Engineer: How does a nanobody grip strands and loops lined with tryptophan, tyrosine and aliphatic side chains while also satisfying the polar groups among them? That is the problem at this site on a Tox-MPTase3 domain-containing protein from an Elusimicrobiota bacterium.

The target sequence: MDGKKIPESCTCYHVRKRLETVNKYLAGYNQHQPLTQTDPTATTIAMTSCLWGINRPWTYNYPGFYTLDPDIQAGITIHENEHRQQCINMGQKRYMELQKEKEYVLEVPAYTKERDFLEGKLTEKCK

The starting nanobody: QVKLQESGGGLVQPGGSLRLSCASSVPVSDINVLGWYRQAPGKQRELVAGIIDRTDLVYADSVKGRFTISRDDAKNTVFLQMNSLTTEDTAVYYCNALLVIDPKLHEYWGQGTQVTVSS

The two are predicted to dock like this:
């Protein structure tokens, strides 16, 4: 009994690991580095496109999304919903220009919302 | 490799109708976003109608009530029914498809079909 560490739940482990990734990506983007430089092994889990001609966001969740813990799915959904609002607010042309030329403008707010959500989950469920 | 081929364009009188077809080399049920676009001389390409995630239909304001997008999964074909045509509808019409082939999103365009509405 003495000195035995209580195991962290699978949800808390996954939230901590995702939060580490999100913080790493934010640090890179805050220095205006593209994701391919910050993490060349990054894979796409979800994406949002701003559809040509109508400023309509379209979000696609890749198959790997559905294998994730529900709290991780929720955080990624919050991230993609920020991109959807960006598409609506600035329009397709501006959104796609930034995505190509200055993705950090789009990604920092999205990862910030995801980070804040995940930090809330740690406080609520894991402390 | 996805191929899209449009047909059904031509010359039509104002007030007339045309039906455009877009044949796909893959099942249209596998395509994530289907669209019809048009480009008039000297103008930028614009969306006319689309099917998003198989069921969500969208239309440009200028064609609502006159144009209908549909698909026939058995024929792997997307249609654009165009009614009450005006000279403003004169353009090259393009079929467009967005398809996720993991891990990438791919965009495909057809060659276009000319629609001319003569006054």
């Amino acid at each position: 009994m003495d000195g035995k560490k209580i195991p962290e739940s699978c949800t808390c482990y996954h939230v901590r690991k995702r939060l580490e990734t999100v913080n790493k990506y934010l640090a890179g983007y805050n220095q205006h580095q593209p994701l391919t430089q910050t993490d060349p092994t990054a894979t796409t889990i979800a994406m949002t496109s701003c559809l040509w001609g109508i400023n309509r966001p379209w979000t696609y969740n890749y198959p790997g999304f559905y294998t994730l813990d529900p709290d991780i799915q929720a955080g990624i959904t919050i991230h993609e919903n920020e991109h959807r609002q960006q598409c609506i607010n600035m329009g397709q042309k501006r959104y796609m220009e930034l995505q190509k030329e200055k993705e950090y403008v789009l990604e920092v707010p999205a990862y910030t919302k995801e980070r804040d959500f995940l930090e809330g989950k740690l406080t609520e469920k894991c402390k | 490799q996805v191929k899209l081929q449009e047909s059904g364009g031509g010359l039509v009188q104002p007030g007339g109708s045309l039906r455009l077809s877009c044949a796909s080399s893959v099942p249209v049920s596998d395509i994530n976003v289907l669209g019809w676009y048009r480009q008039a001389p000297g103008k930028q390409r614009e969306l006319v109608a689309g099917i998003i995630d198989r069921t969500d239909l969208v239309y440009a304001d200028s064609v609502k009530g006159r144009f209908t997008i549909s698909r026939d999964d058995a024929k792997n074909t997307v249609f654009l029914q165009m009614n009450s045509l005006t000279t403003e509808d004169t353009a090259v019409y393009y079929c467009n498809a967005l398809l996720v082939i993991d891990p990438k999103l791919h965009e495909y365009w057809g060659q276009g079909t000319q629609v001319t509405v003569s006054s």

Analyst: Target Met47, Ser49, Leu51, Arg56, Trp58 and Tyr60 lie in strands, and Thr44, Trp52, Gly53, Ile54 and Tyr62 in loops. Numbering is sequential along each chain, with no antibody scheme, and substitutions are always in the binder. All structures and outcomes here are computed, not measured.

Engineer: The first round is Ile52Leu/Leu98Ile. Ile52 in CDR2 rests on target Leu51, Arg56 and Trp58, while Leu98 in CDR3 grazes Leu51. What happens to predicted affinity?

Analyst: It is predicted to fall, so the start remains the running best. No reliable pose emerges. Both substitutions merely move a branch, which suggests that shape matters at one or both positions.

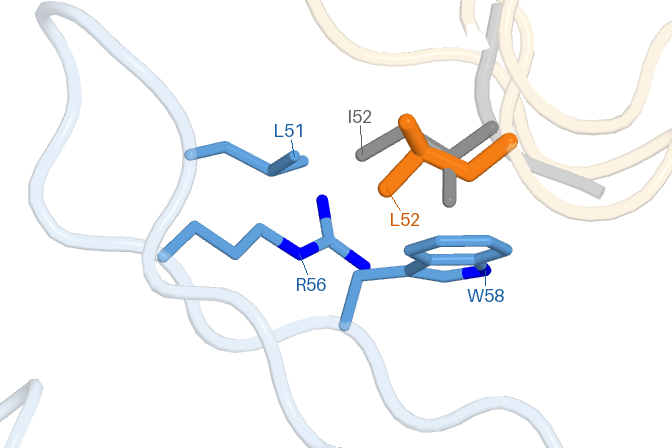
Ile52Leu near target Leu51, Arg56 and Trp58, with the old side chain gray, the new one orange and target residues blue. Dashes in these pictures mark polar contacts in a single prediction; the discussion ignores those that don't recur across predictions.

Engineer: Asp53 in CDR2 hydrogen-bonds to target Trp58, and Val100 in CDR3 lies against target Tyr60 and Tyr62. Is weaker binding predicted for Asp53Thr/Val100Ile?

Analyst: Yes, much weaker binding is predicted, and the model cannot place the binder confidently. Threonine may be a poorer partner for the indole, or isoleucine may crowd the tyrosines.

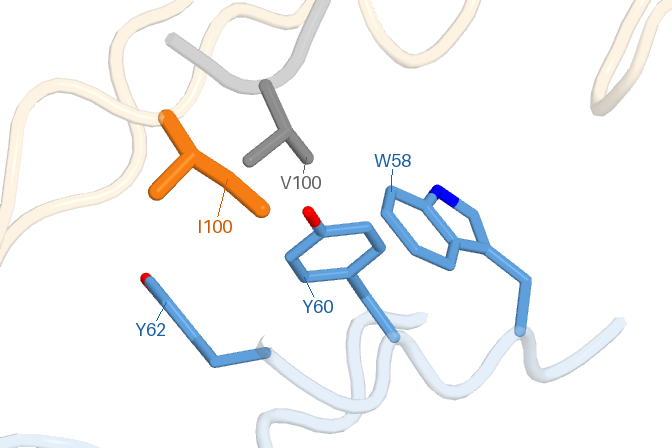
Val100Ile beside target Trp58, Tyr60 and Tyr62.

Engineer: Val33 in CDR1 contacts target Trp58, and Asp56 in CDR2 forms a salt bridge with target Arg56. Does Val33Phe/Asp56Gln tighten or loosen the modelled complex?

Analyst: It loosens it greatly, leaving no trustworthy pose. Neutral glutamine cannot form a salt bridge, and a phenyl ring may be too bulky for valine's space.

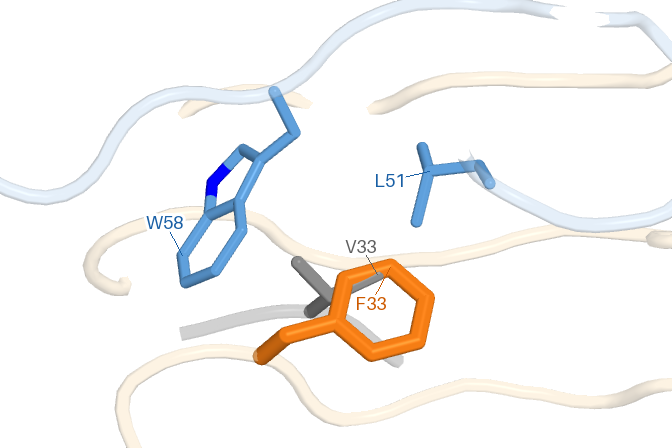
Val33Phe with target Leu51 and Trp58.

Engineer: Is Leu98Pro/Leu105Val predicted to favour binding? Leu98 skims target Leu51, and Leu105 in CDR3 covers target Met47 and Trp58.

Analyst: The prediction strongly disfavours it, and the binder's placement is uncertain. Proline could distort the base of CDR3, while valine shortens a hydrophobic contact.

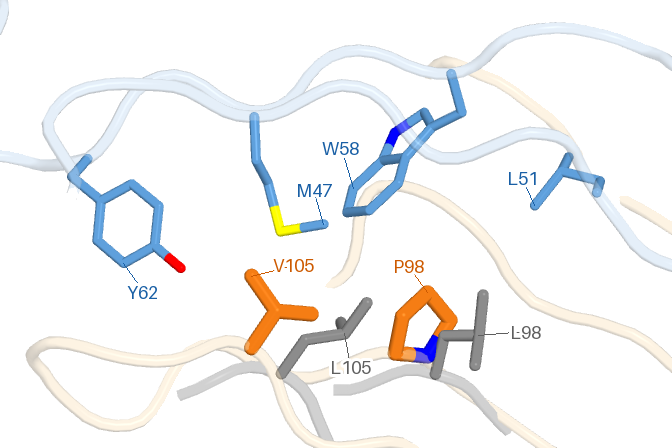
Leu105Val and Leu98Pro with target Met47, Leu51, Trp58 and Tyr62.

Engineer: Val100 meets target Tyr60 and Tyr62, and Lys104 only brushes Tyr62. In deciding what to keep, should we expect Val100Trp/Lys104Ile to bind worse?

Analyst: Yes, far worse in the model, so we keep the start. There is no dependable pose to inspect, but tryptophan may overfill the space, or isoleucine may restrict the loop's backbone.

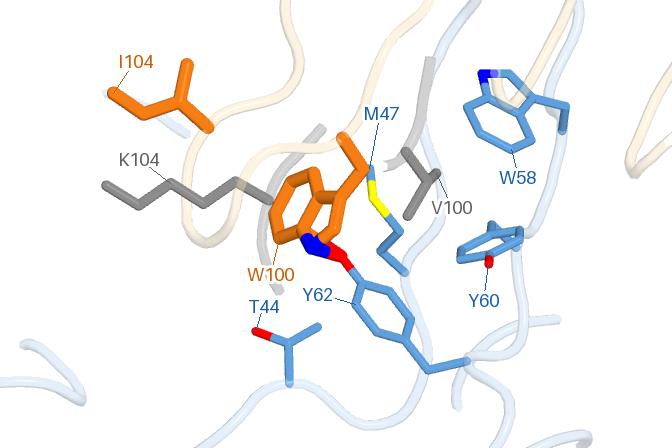
Val100Trp and Lys104Ile among target Thr44, Met47, Trp58, Tyr60 and Tyr62.

Engineer: Next is Val33Ile/Lys104Gly, where the valine touches target Trp58 and the lysine grazes target Tyr62. What does it do to computed affinity?

Analyst: It raises predicted affinity greatly and becomes the running best. Ile33 reaches target Ile54 as well as Trp58, and the Gly104 backbone hydrogen-bonds to Tyr62. Binder Asp53 and Val100 gain packing on Trp58, and Val100 on target Met47. Binder Tyr37 and Pro103 lose hydrogen bonds, and Ile52 leaves target Leu51. An extra carbon and a freer loop plausibly improve the fit, though their shares cannot be separated.

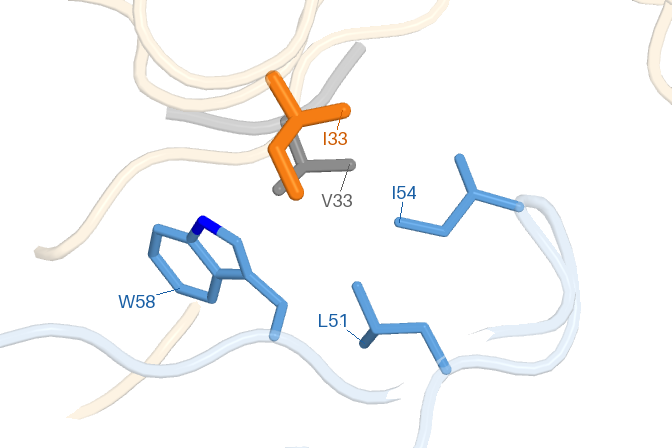
Val33Ile alongside target Leu51, Ile54 and Trp58.

Engineer: Neither Leu99 nor Asp102 in CDR3 touches the target steadily. Is Leu99Lys/Asp102Gly expected to bind less well than the running best?

Analyst: No, better binding is predicted, and both substitutions carry forward. Lys99 makes no steady contact either, but Gly102 takes over from Gly104 in making a backbone hydrogen bond to target Tyr62. Glycine may let the loop turn more comfortably; the contacts leave lysine's role unexplained.

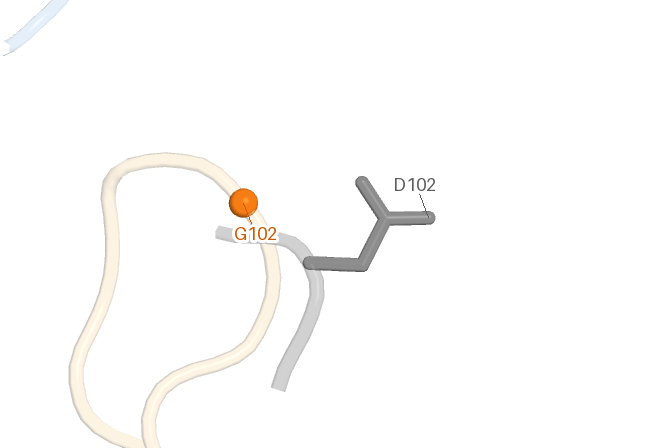
Asp102Gly, with no target residue close enough to be drawn.

Engineer: Asp56 pairs with target Arg56, and Glu107 in CDR3 hydrogen-bonds to target Trp52. Does Asp56Thr/Glu107Pro tighten or loosen the computed complex?

Analyst: It loosens it severely, and no convincing pose results. Two carboxylates with polar partners disappear together, and proline may also bend the loop unfavourably.

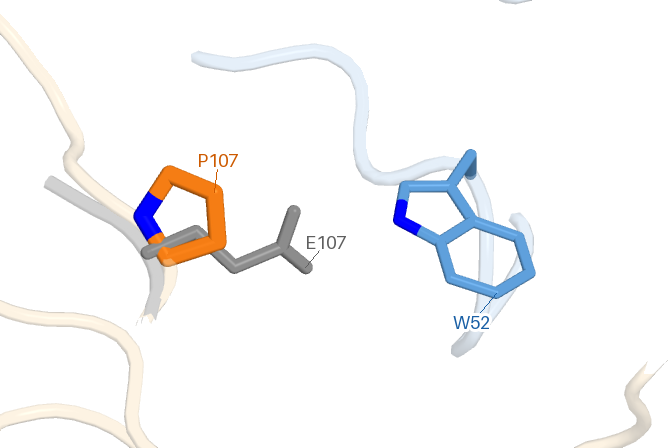
Glu107Pro near target Trp52, with the variant laid onto the earlier design's pose.

Engineer: Ile33 and Leu105 both lean on target Trp58, and Leu105 also on target Met47. Does Ile33Val/Leu105Ile favour modelled binding or disfavour it?

Analyst: The model disfavours it heavily. Both new residues keep those partners, and binder Leu98 gains Trp58. However, binder Tyr37, Ile52 and Asp53 lose packing on target Gly53, Ile54 and Trp58, respectively. The altered shapes may shift how the whole binder sits.

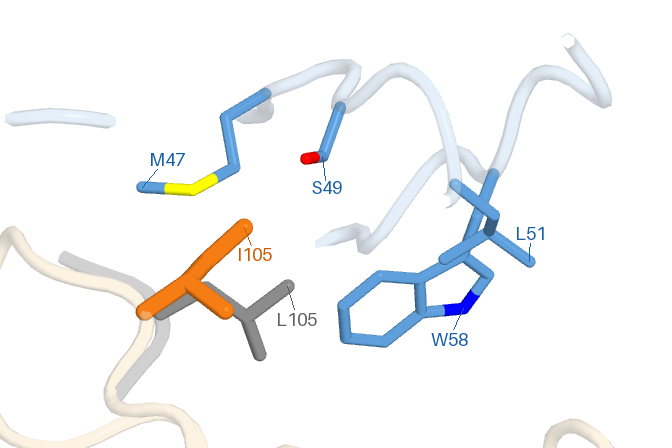
Leu105Ile with target Met47, Ser49, Leu51 and Trp58.

Engineer: Ile33 sits on target Trp58, and the Gly102 backbone bonds to target Tyr62. Is Ile33Thr/Gly102Leu expected to bind worse than the running best?

Analyst: Yes, it is predicted to bind far worse, with no well-defined pose. Threonine brings a hydroxyl into a hydrophobic patch, and leucine may resist a turn that glycine allows.

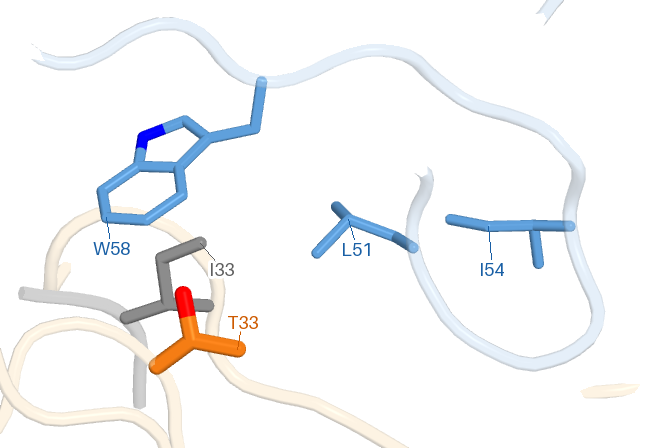
Ile33Thr near target Leu51, Ile54 and Trp58.

Engineer: What does Ile33Val/Glu107Asp do to modelled affinity, given that Ile33 contacts target Trp58 and Glu107 bonds to target Trp52?

Analyst: It reduces predicted affinity. Val33 only grazes target Leu51 and Trp58, and Asp107 has no steady partner. Binder Tyr37 trades packing on target Gly53 for a bond to the Trp52 backbone, while binder Ile52 moves from target Ile54 to Leu51 and Arg56. Each new side chain is a carbon shorter, so lost reach is a likely cause.

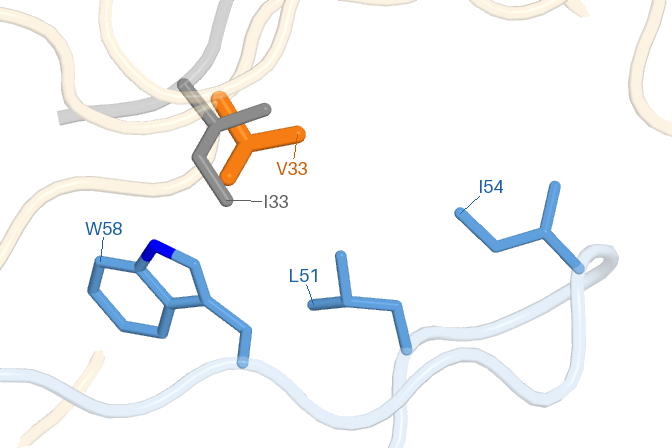
Ile33Val beside target Leu51, Ile54 and Trp58.

Engineer: Leu98 lightly touches target Leu51, and Leu105 rests on target Met47 and Trp58. Is weaker binding expected from Leu98Ile/Leu105Ile?

Analyst: Yes, far weaker binding is predicted. Ile98 skims Leu51 and Trp58, and Ile105 keeps leucine's partners. Binder Tyr37 makes the same trade again, but binder Ile52 loses target Ile54 and the salt bridge to target Arg56 breaks. Branching next to the backbone may displace CDR3 and its neighbours.

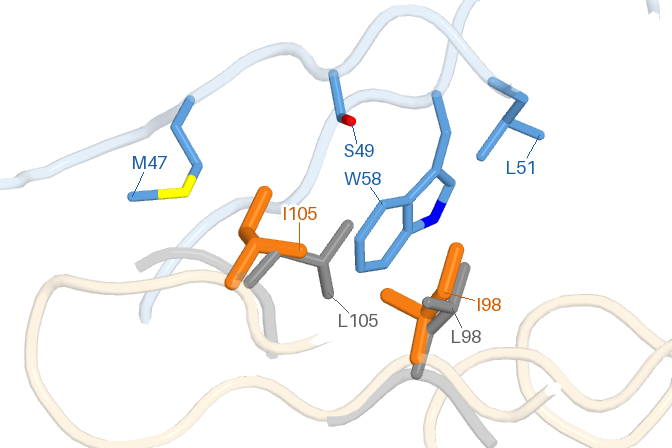
Leu105Ile and Leu98Ile with target Met47, Ser49, Leu51 and Trp58.

Engineer: Ile33Leu/Glu107Asp also replaces the residues that pack on target Trp58 and bond to target Trp52. Is the modelled complex tighter or looser?

Analyst: Much looser. Leu33 contacts target Leu51 and Trp58, Asp107 again lacks a partner, and binder Tyr37 and Trp109 lose target Gly53 and Trp52, respectively. With Asp107 in both variants, leucine fares worse than valine at 33, suggesting that branching near the backbone suits this position.

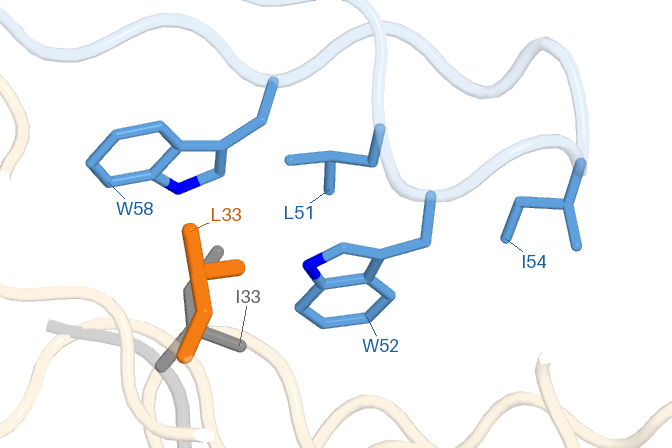
Ile33Leu among target Leu51, Trp52, Ile54 and Trp58.

Engineer: Asp30 in CDR1 has no steady target contact, and Leu98 just reaches target Leu51. Is Asp30Ser/Leu98Arg predicted to favour binding?

Analyst: The prediction favours it, making this the running best. Arg98 hydrogen-bonds to the backbone of target Trp52, although binder Tyr37 loses target Gly53. A long donor replacing a marginal contact could explain the gain. Ser30 touches nothing steadily, but its contribution cannot be excluded.

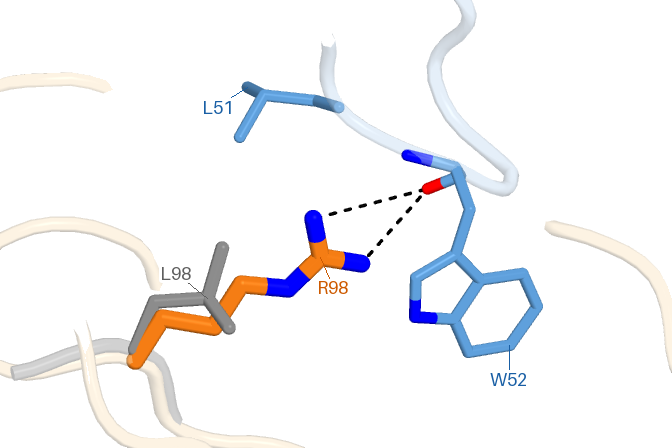
Leu98Arg next to target Leu51 and Trp52.

Engineer: Ile52 now lies on target Ile54, and Gly102 still bonds to target Tyr62. Should we expect Ile52Gln/Gly102Arg to bind worse?

Analyst: Yes, far worse according to the model. Gln52 contacts target Trp58 instead, and Arg102 lies against Tyr62 without the backbone bond. Those contacts apparently cannot replace an aliphatic pairing and a flexible turn.

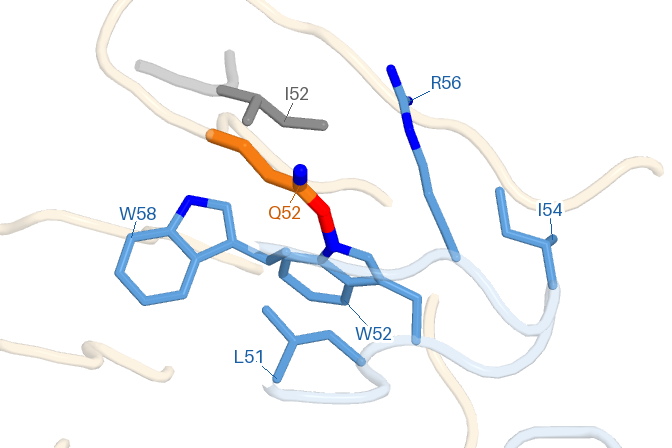
Ile52Gln with target Leu51, Trp52, Ile54, Arg56 and Trp58.

Engineer: Besides Ile52's contact with target Ile54, the running best has a Pro103 backbone bond to target Tyr62. What does Ile52Val/Pro103Arg do to computed affinity?

Analyst: It leaves predicted affinity about the same, and the running best stands. Val52 brushes target Ile54, Arg56 and Trp58, while Arg103 bonds to the backbone of target Ala42. Both may be tolerated, or a gain may offset a loss.

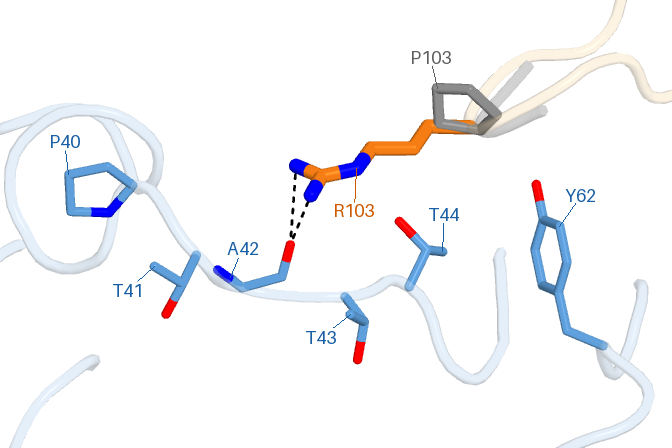
Pro103Arg near target Pro40, Thr41, Ala42, Thr43, Thr44 and Tyr62.

Engineer: Asp56 pairs with target Arg56, and Val100 nestles among target Met47, Trp58, Tyr60 and Tyr62. Is Asp56Asn/Val100Asn predicted to bind less well?

Analyst: Yes, much weaker binding is expected, with no credible pose. One asparagine removes the salt bridge's negative charge, and the other puts an amide in a hydrophobic cluster. Either could be costly.

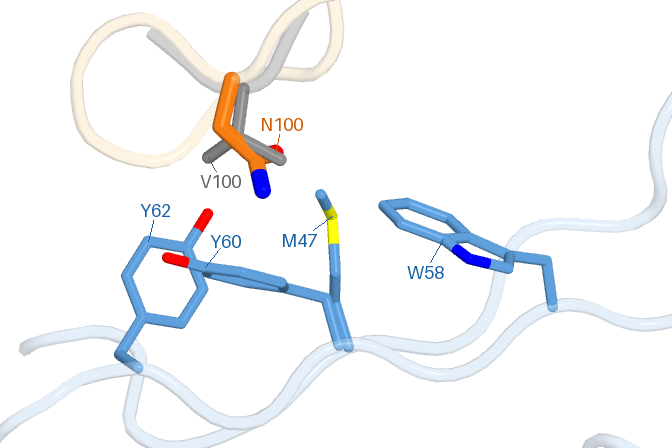
Val100Asn among target Met47, Trp58, Tyr60 and Tyr62, with the variant laid onto the earlier design's pose.

Engineer: Ile52 touches target Ile54, and Arg98 bonds to the backbone of target Trp52. Does Ile52Tyr/Arg98Val tighten or loosen the computed complex?

Analyst: It loosens it greatly. Tyr52 settles on target Leu51, and Val98 has no steady contact. Binder Leu105 gains target Met47, but binder Leu47 and Asp53 lose packing on target Gly53 and Trp58, respectively. The missing hydrogen bond and the bulky ring are both plausible causes.

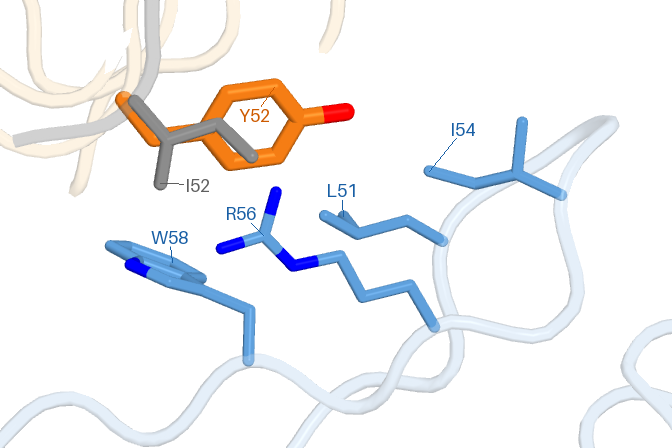
Ile52Tyr beside target Leu51, Ile54, Arg56 and Trp58.

Engineer: Which design is best overall?

Analyst: The one carrying Asp30Ser/Val33Ile/Leu98Arg/Leu99Lys/Asp102Gly/Lys104Gly. It is predicted to bind far better than the start, with a confidently modelled interface.

Its sequence: QVKLQESGGGLVQPGGSLRLSCASSVPVSSINILGWYRQAPGKQRELVAGIIDRTDLVYADSVKGRFTISRDDAKNTVFLQMNSLTTEDTAVYYCNARKVIGPGLHEYWGQGTQVTVSS

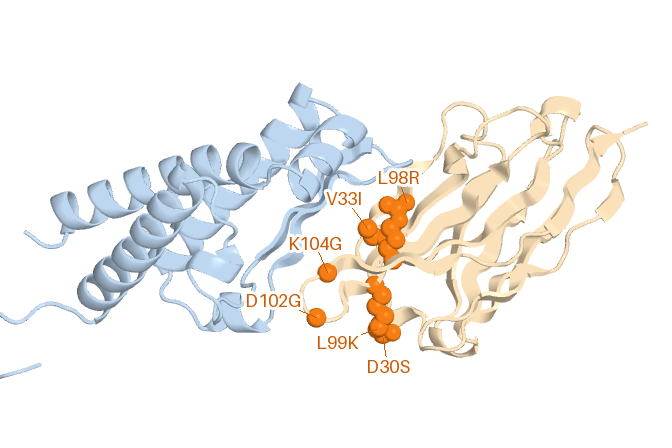
The whole final complex, with the target pale blue, the binder pale orange and side chains that differ from the start as orange spheres.

Engineer: What does this target want from a binder?

Analyst: Substitutions come in pairs, so individual preferences are inferences. The predictions favour closely fitted aliphatic side chains around target Trp58: binder Ile33, Val100 and Leu105, supported by Asn32 and a hydrogen bond from Asp53. Target Ile54 suits binder Leu47 and a compact branched residue at 52, isoleucine or perhaps valine.

Around target Trp52, they favour binder Tyr37 and Trp109 for packing, with Arg98 and Glu107 long enough to make hydrogen bonds. Binder Asp56 supplies the charge for target Arg56, and glycines at binder 102 and 104 appear to help the CDR3 backbone meet target Tyr62.

They argue against aromatic bulk or polar groups at binder 33, 52 and 100, neutral residues at 56, shorter ones at 107 and large ones at 102. Even exchanging leucine and isoleucine calls for caution, since a variant can keep its local contacts and still be predicted to bind far worse.